The target was a peptidyl-prolyl cis-trans isomerase.

Target sequence: MSVATMSTNHGDITIELFDEDAPKTVENFKKLAADGFYDGLIFHRIIKDFMIQGGCPQGTGTGGPGYTFEDEINDHKAVRGSLAMANAGPNTNGSQFFIVTLEATPWLDGKHTVFGQVTDGMDVVDTLEGLPTDGRDKPREDAKIDKLTIT

Starting binder sequence: QKREMTPFEAVVHFLLTYDGPIDSFERYILNFKLKKFLKEGLLSKSRYEKLVKRANELNAKYIKEHQ

Folding the sequences together gives this model.
Amino acid sequence: MSVATMSTNHGDITIELFDEDAPKTVENFKKLAADGFYDGLIFHRIIKDFMIQGGCPQGTGTGGPGYTFEDEINDHKAVRGSLAMANAGPNTNGSQFFIVTLEATPWLDGKHTVFGQVTDGMDVVDTLEGLPTDGRDKPREDAKIDKLTIT
Amino acid sequence: QKREMTPFEAVVHFLLTYDGPIDSFERYILNFKLKKFLKEGLLSKSRYEKLVKRANELNAKYIKEHQ
């Protein structure tokens, strides 16, 4: 079982990764993290009472790592603290992810790979969720991932 | 100098003026926001249903383009 530590400018978030239930997704996340891909990226979309989204290299929501890969739908539901892949529809996973803040999001079940669960620092996630945003849900002051490491 | 739109105004403006495709995740986000606006009393049920239908139509364009 792998553990991600996401160090943000508002504190640290610790996430258990589901290596066996979403192996390709977890390996992609590990590789990008090891390459420093996520370091310095922002949460470019925050929707209060729903989720925070990041992992776009341009900070716009339109970018990714230059490739896509298939969904790994599994029995994990997208609930508060779930780490899931953002996408543009079936089998379009790249680098973007979201952390759920709502208690449950059943309308997303079966549509996004759930590949982790926050185990510590949900108060940090809640702080990020509460940041002031513009009309496109982007934080007015950058919510930055300073470092993402996986052990 | 112009006043910024509220989140409600921005969503309604987008759905009434944009005529291109939107992907499925964007549709889910818009539907979530529209449902929240309905619960907050910012939309009538009739207007809510029309805007949800509009979001679905834009998403259908995306699906067709990416088949």

All structures described here, and every gain, loss or lack of effect, were estimated by computation rather than measured.

The first trial changed Ile29 to Phe in the starting binder, which served as the initial reference, and predicted binding was greatly reduced. Ile29, in the second helix, had packed against the target's Arg45 and Ile47. The variant could not be placed reliably on the target, perhaps because an aromatic ring was too bulky for that space.

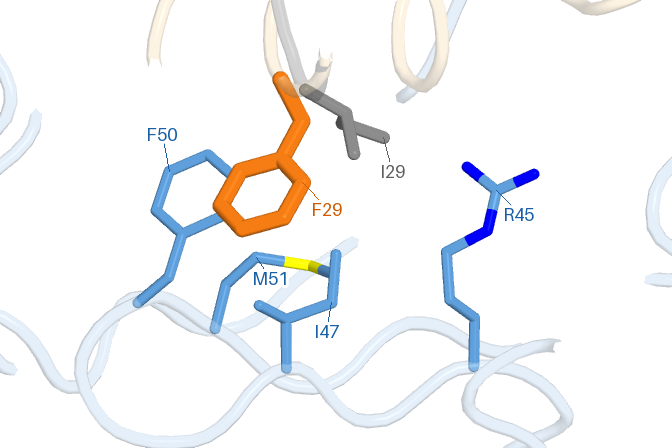
Binder Ile29 to Phe, with the old side chain in gray, the new one in orange and target Arg45, Ile47, Phe50 and Met51 in blue. In every panel, a dashed line is a polar contact in that particular model; a bond that most other predictions lack is treated as absent in the text.

Changing Glu4 to Asp together with Lys33 to Gln gave weaker predicted binding. The shorter acid at binder loop position 4 kept the salt bridge to the target's Arg140. Lys33 had packed on target Ile47 and formed a salt bridge with Asp137, whereas Gln offered only a hydrogen bond to Asp137. This loss of charge and packing was the likelier cost, and a new contact between binder Tyr62 and target Ala88 did not make up for it.

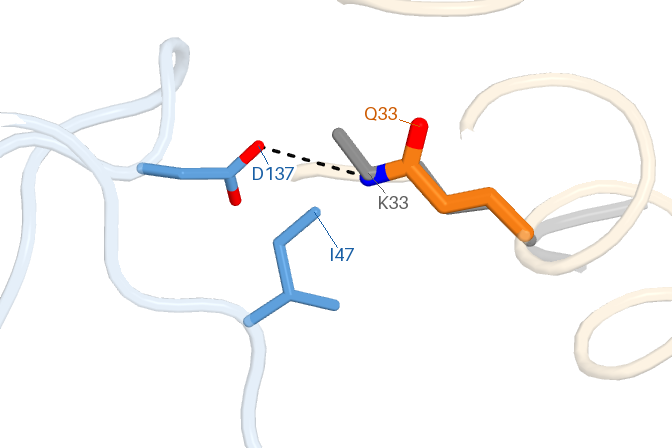
Binder Lys33 to Gln, beside target Ile47 and Asp137.

The third trial, Phe25 to Ile with Lys33 to Trp, was strongly disfavored by the calculation. The ring of Phe25 had rested against the target's Ala86, Phe98 and His112, a site that the smaller, branched Ile might fill poorly. Trp, for its part, could not replace the charge pairing of Lys33 with target Asp137. No dependable complex emerged, and either change could have been responsible.

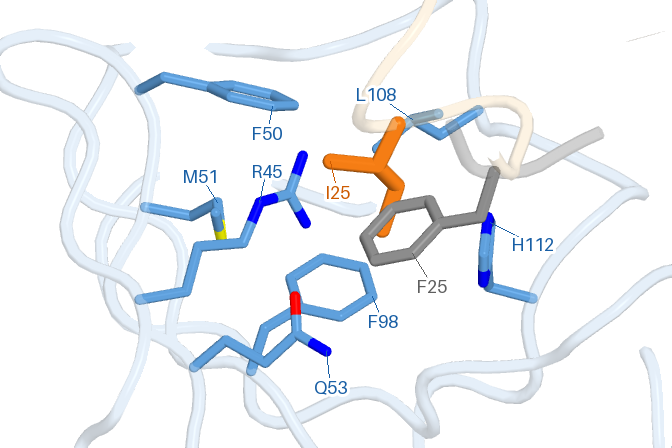
Binder Phe25 to Ile, among target residues including Phe50, Met51, Phe98 and His112.

Glu4 to Tyr, combined with Lys33 to Gln, underperformed badly in silico. The pair removed the charges that had bridged to the target's Arg140 and Asp137, and the binder's position became uncertain. Since the same Gln had done less harm alongside Asp4, an acid at position 4 appeared preferable to a neutral ring.

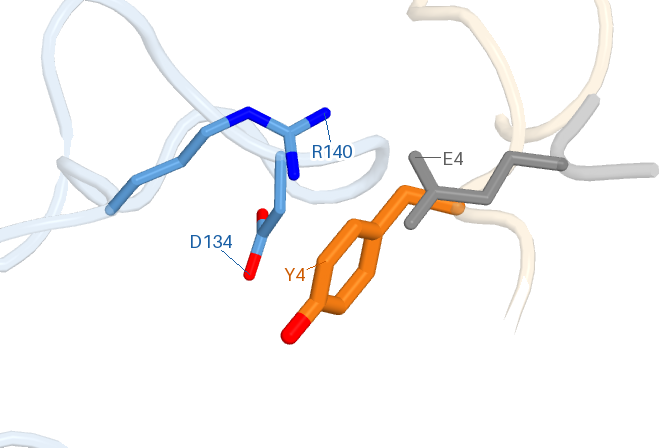
Binder Glu4 to Tyr, near target Asp134 and Arg140.

With Asp23 to Glu and Ser24 to Trp, predicted binding was reduced. Glu23, in the loop before the second helix, lay against the target's Ala88 as Asp had. Ser24 had only grazed target Ala88 and Gly89, while Trp spread across both and reached Pro90 and Lys111. Binder Phe25 also gained packing on target Met51 and Gln53, and binder Tyr62 on Ala88. The wider contact left the decline unexplained.

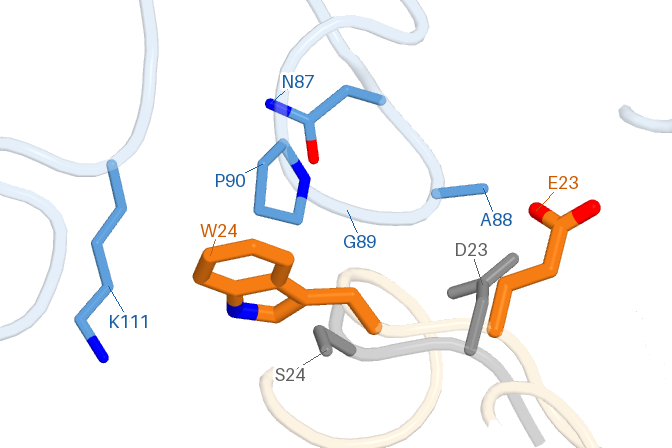
Binder Ser24 to Trp and Asp23 to Glu, beside target Ala88, Gly89, Pro90 and Lys111.

The sixth trial, Phe32 to Arg, was disfavored by the calculation. Phe32, in the second helix, had packed on a hydrophobic patch formed by the target's Ile47, Phe50 and Trp107. Arg instead hydrogen-bonded to the backbone of target Lys48 and Asp49, and the binder shifted. Its Phe25 left target Ala86 and His112 for Phe50 and Met51, its Asp23 lost Ala88, and its Ser24 gained a hydrogen bond to Lys111. The new polar contacts were apparently a poor exchange for the nonpolar packing.

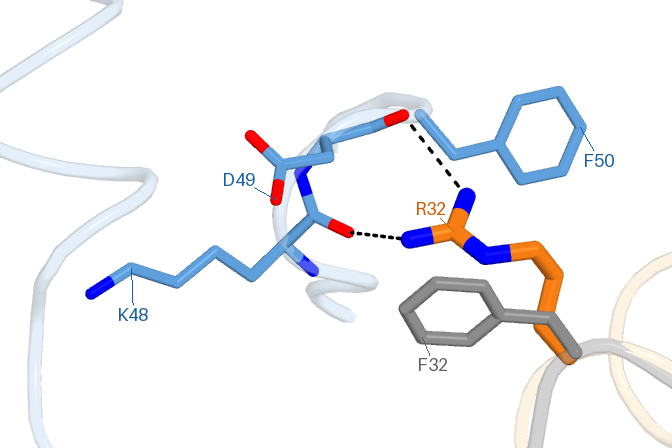
Binder Phe32 to Arg, with the old binder laid onto the new pose, near target Lys48, Asp49 and Phe50.

Predicted binding was weaker when Asp23 to Glu was paired with Tyr28 to Gly. Glu23 again preserved the contact with target Ala88. Tyr28 had packed on the target's Leu108 and Lys111, but Gly made only a glancing approach to Trp107. Removing the side chain, and placing a flexible residue within a helix, could both have hurt, although Glu23 could not be cleared of blame.

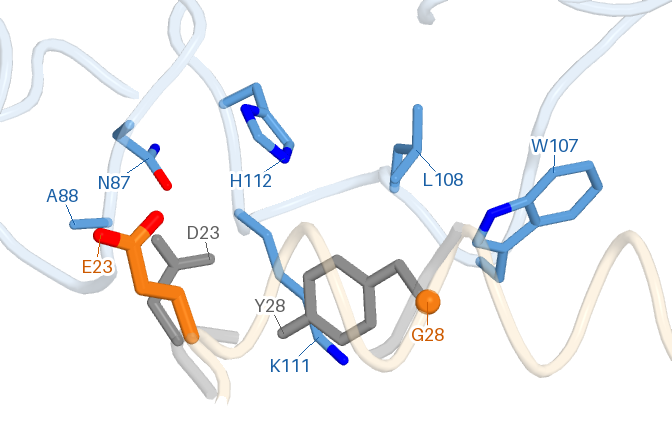
Binder Tyr28 to Gly and Asp23 to Glu, with target Ala88, Trp107, Leu108 and Lys111.

Tyr28 to Glu, made alone, outperformed the reference in silico by a wide margin. Glu retained the packing on target Leu108 and added a hydrogen bond to His112, suggesting that this site suited a side chain with a short nonpolar stem and a polar tip. Elsewhere, binder Ser24 formed a backbone-to-backbone hydrogen bond with target Ala88, and binder Tyr62 packed on that residue. The gain came even though binder Arg27 now lay near the similarly charged target Lys111. This variant became the reference.

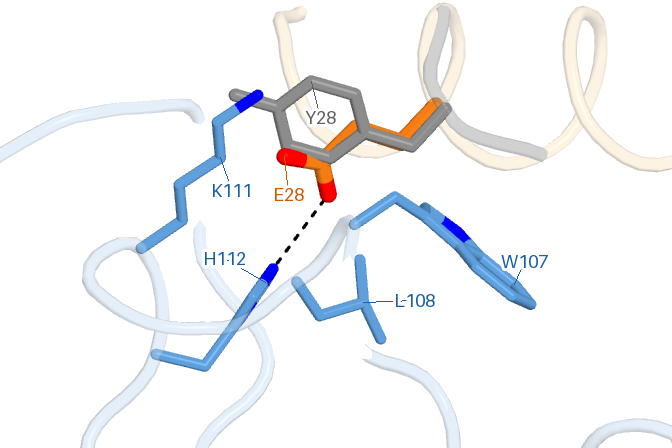
Binder Tyr28 to Glu, beside target Trp107, Leu108, Lys111 and His112.

In the ninth trial, Phe25 to Val and Ile29 to Val left predicted binding far weaker. Both changes shrank side chains on the contacting face of the second helix, one against the target's Ala86, Phe98 and His112 and the other against Arg45 and Ile47. The calculation found no convincing arrangement, plausibly because too little hydrophobic bulk remained, but the two effects could not be separated.

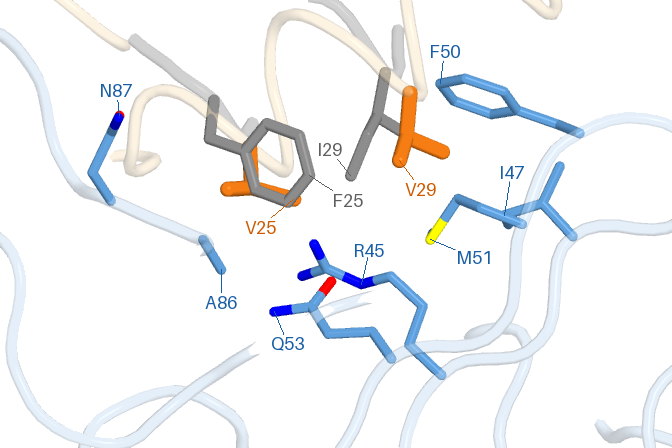
Binder Phe25 to Val and Ile29 to Val, with target residues including Arg45, Ile47, Phe50 and Ala86.

Glu4 to Asp on its own left predicted binding essentially unchanged, and Glu4 was retained. Either acid formed the salt bridge with target Arg140, so charge seemed to matter more than length. This pointed to Lys33 to Gln as the cost in the second trial, though the reference had since changed.

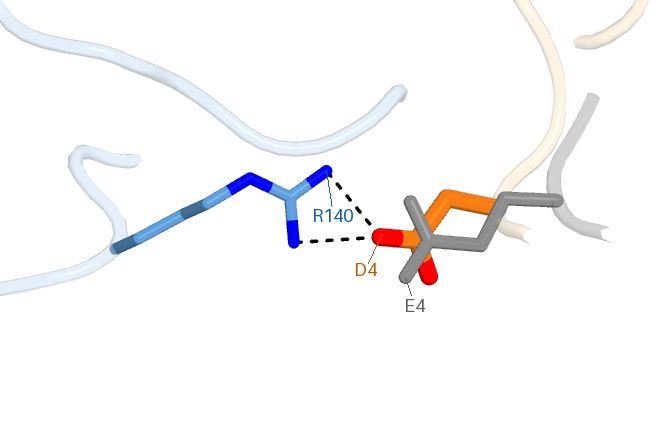
Binder Glu4 to Asp, opposite target Arg140.

Pro7 to Lys was neither favored nor disfavored by the calculation and was not adopted. Pro7, in the first helix, had made no persistent contact with the target. Lys hydrogen-bonded to target Thr133 and the backbone of Asp134, and formed a salt bridge with Asp137. These additions brought no evident benefit, possibly because exposed polar groups must give up water to pair with one another.

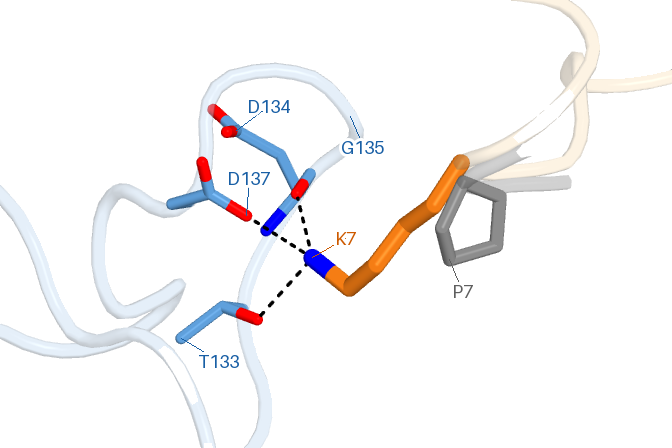
Binder Pro7 to Lys, beside target Thr133, Asp134, Gly135 and Asp137.

Predicted binding was improved by Ala10 to Val together with Lys36 to Arg. In the first helix, Ala10 had scarcely reached the target's Gly135, and the larger Val packed against it. In the second, Arg36 exchanged the salt bridge of Lys36 with target Asp49 for a hydrogen bond to the backbone of Lys48. A closer fit at either site might have accounted for the gain, and both changes were carried into the new reference.

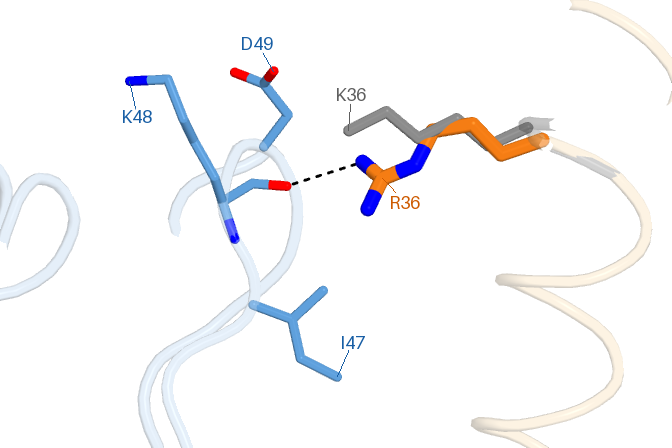
Binder Lys36 to Arg, near target Ile47, Lys48 and Asp49.

The thirteenth trial combined Phe25 to Ile with Phe32 to Leu, and predicted binding fell sharply. In the reference, Phe25 met the target's Ala86, Phe98 and His112, while Phe32 met Phe50 and Trp107. With both rings replaced, no trustworthy placement was obtained. Hydrophobic character alone was apparently insufficient at one or both sites.

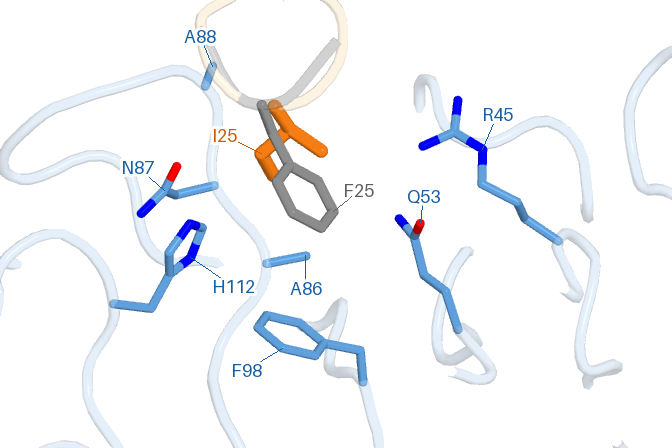
Binder Phe25 to Ile, with the variant laid onto the earlier design's pose, among target residues including Ala86, Phe98 and His112.

Phe32 to Ile with Tyr62 to Ser underperformed the reference greatly in silico. Ile32 still reached target Phe50 but not Trp107, and Ser62, in the third helix, lost the packing that Tyr had made on Ala88. The disturbance spread: binder Ser24 lost its backbone hydrogen bond to Ala88, Phe25 traded target Ala86 for Phe50 and Met51, and Glu28 traded target Leu108 for Trp107. Either smaller side chain might have unseated the second helix.

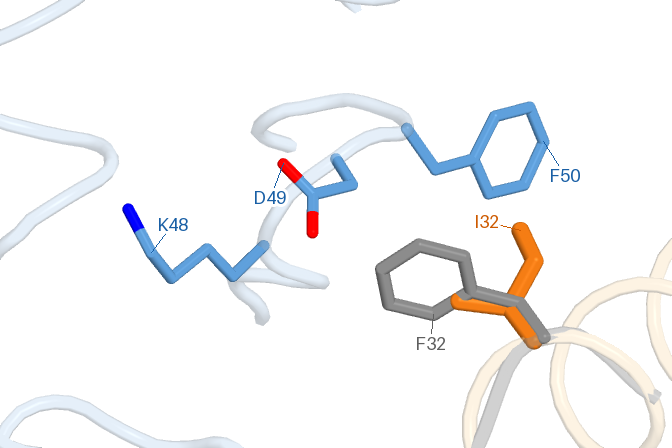
Binder Phe32 to Ile, with the old binder laid onto the new pose, near target Lys48, Asp49 and Phe50.

The calculation also strongly disfavored Arg27 to Tyr with Lys33 to Met. Tyr removed a positive charge near the target's Lys111, which in principle could have relieved repulsion, but Met removed the charge that paired with target Asp137. The modelled complex was too uncertain to interpret. The result was consistent with a need for Lys33, without excluding a cost from Tyr27.

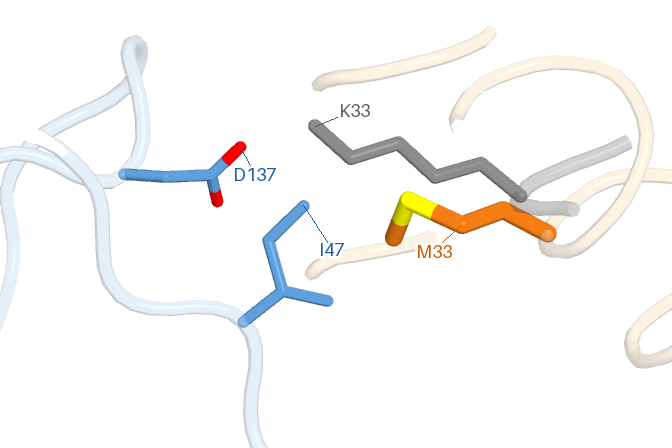
Binder Lys33 to Met, beside target Ile47 and Asp137.

Asp23 to Val and Ile29 to Arg together gave much weaker predicted binding. Asp23 had lain against target Ala88, and Ile29 against Arg45. Arg29 would have brought a positive charge close to that target arginine, so repulsion was a reasonable explanation. However, the variant had no well-defined placement, and Val23 might also have contributed.

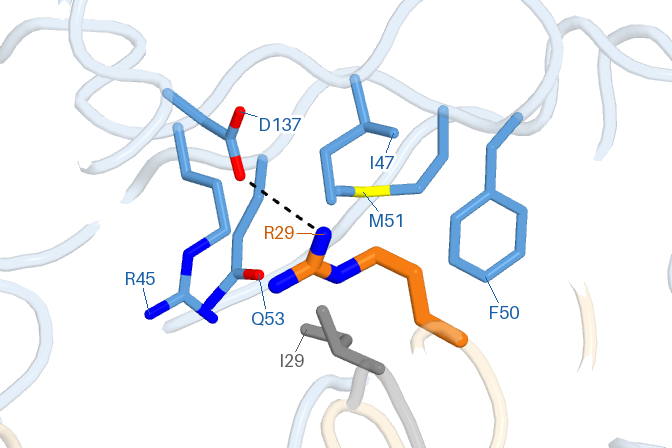
Binder Ile29 to Arg, among target residues including Arg45, Ile47, Phe50 and Met51.

Predicted binding was about the same after Phe32 to Met, so Phe32 stayed. Met preserved the packing on the target's Phe50 and Trp107, and binder Arg36 gained a contact with target Asp49. An aromatic ring therefore seemed dispensable here, provided that a nonpolar side chain could reach both target rings, as Ile had not.

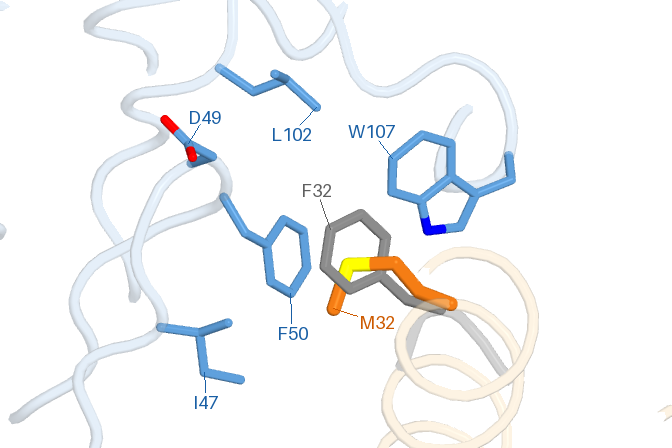
Binder Phe32 to Met, with target residues including Ile47, Phe50 and Trp107.

Pro7 to Lys, now combined with Ser24 to Pro, gave stronger predicted binding, and both changes were kept. Pro7 had only brushed target Gly135; Lys packed on it and again engaged Thr133, Asp134 and Asp137. Pro24 gave up the backbone hydrogen bond to target Ala88 and packed on Gly89. Binder Glu28 gained a salt bridge with target Lys111, and binder Tyr62 a hydrogen bond to the backbone of Ala88. Proline often suits the start of a helix and might have steadied this one. Lys7 alone had been neutral, but on an earlier reference, so the credit could not be assigned to Pro24 with certainty.

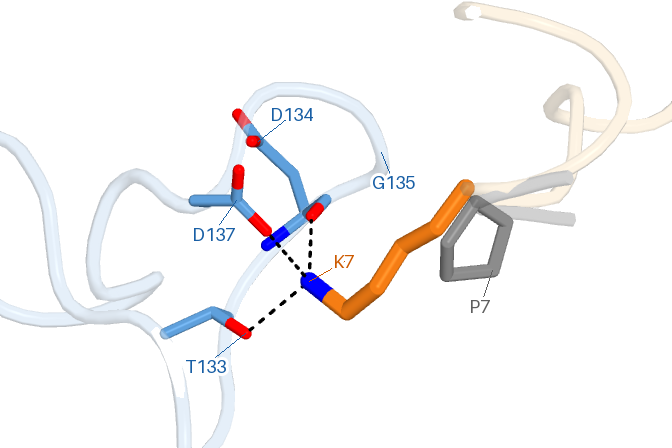
Binder Pro7 to Lys, with target Thr133, Asp134, Gly135 and Asp137.

This variant was the best design overall and far outperformed the starting binder in silico, with a confidently predicted interface. It carried Pro7 to Lys, Ala10 to Val, Ser24 to Pro, Tyr28 to Glu and Lys36 to Arg.

Final binder sequence: QKREMTKFEVVVHFLLTYDGPIDPFEREILNFKLKRFLKEGLLSKSRYEKLVKRANELNAKYIKEHQ

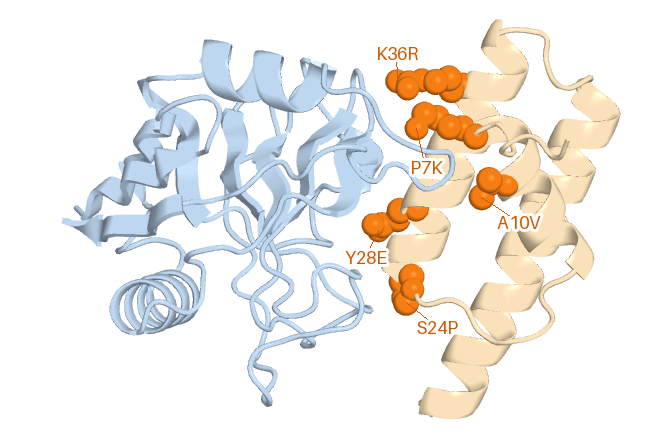
The whole final complex, with the target in pale blue, the binder in pale orange and the side chains that differ from the start as orange spheres.

Taken together, the predictions favored a binder whose second helix presented a closely fitted hydrophobic face. This comprised Phe25 against the target's Ala86, Phe98 and His112, Ile29 against Ile47 and Phe50, and Phe or Met at position 32 against Phe50 and Trp107. Beside that face, the clearest single gain came from Glu28, which in the final model packed on target Leu108 and paired with Lys111 and His112.

Around this core, the favored designs had complementary charges: an acid at binder position 4 for target Arg140, Lys33 for Asp137, and the untested Glu26 for Arg45. Binder Lys7 and Val10 met the target loop around Gly135, Pro24 and Tyr62 met Gly89 and Ala88, and Arg36 met the backbone of Lys48, although their individual benefits were not established. The predictions argued against Phe at binder position 29 and Arg at 32 and, less directly, against shrinking Phe25, placing a positive charge at 29 or neutralizing Lys33. Added contacts alone did not ensure better predicted binding.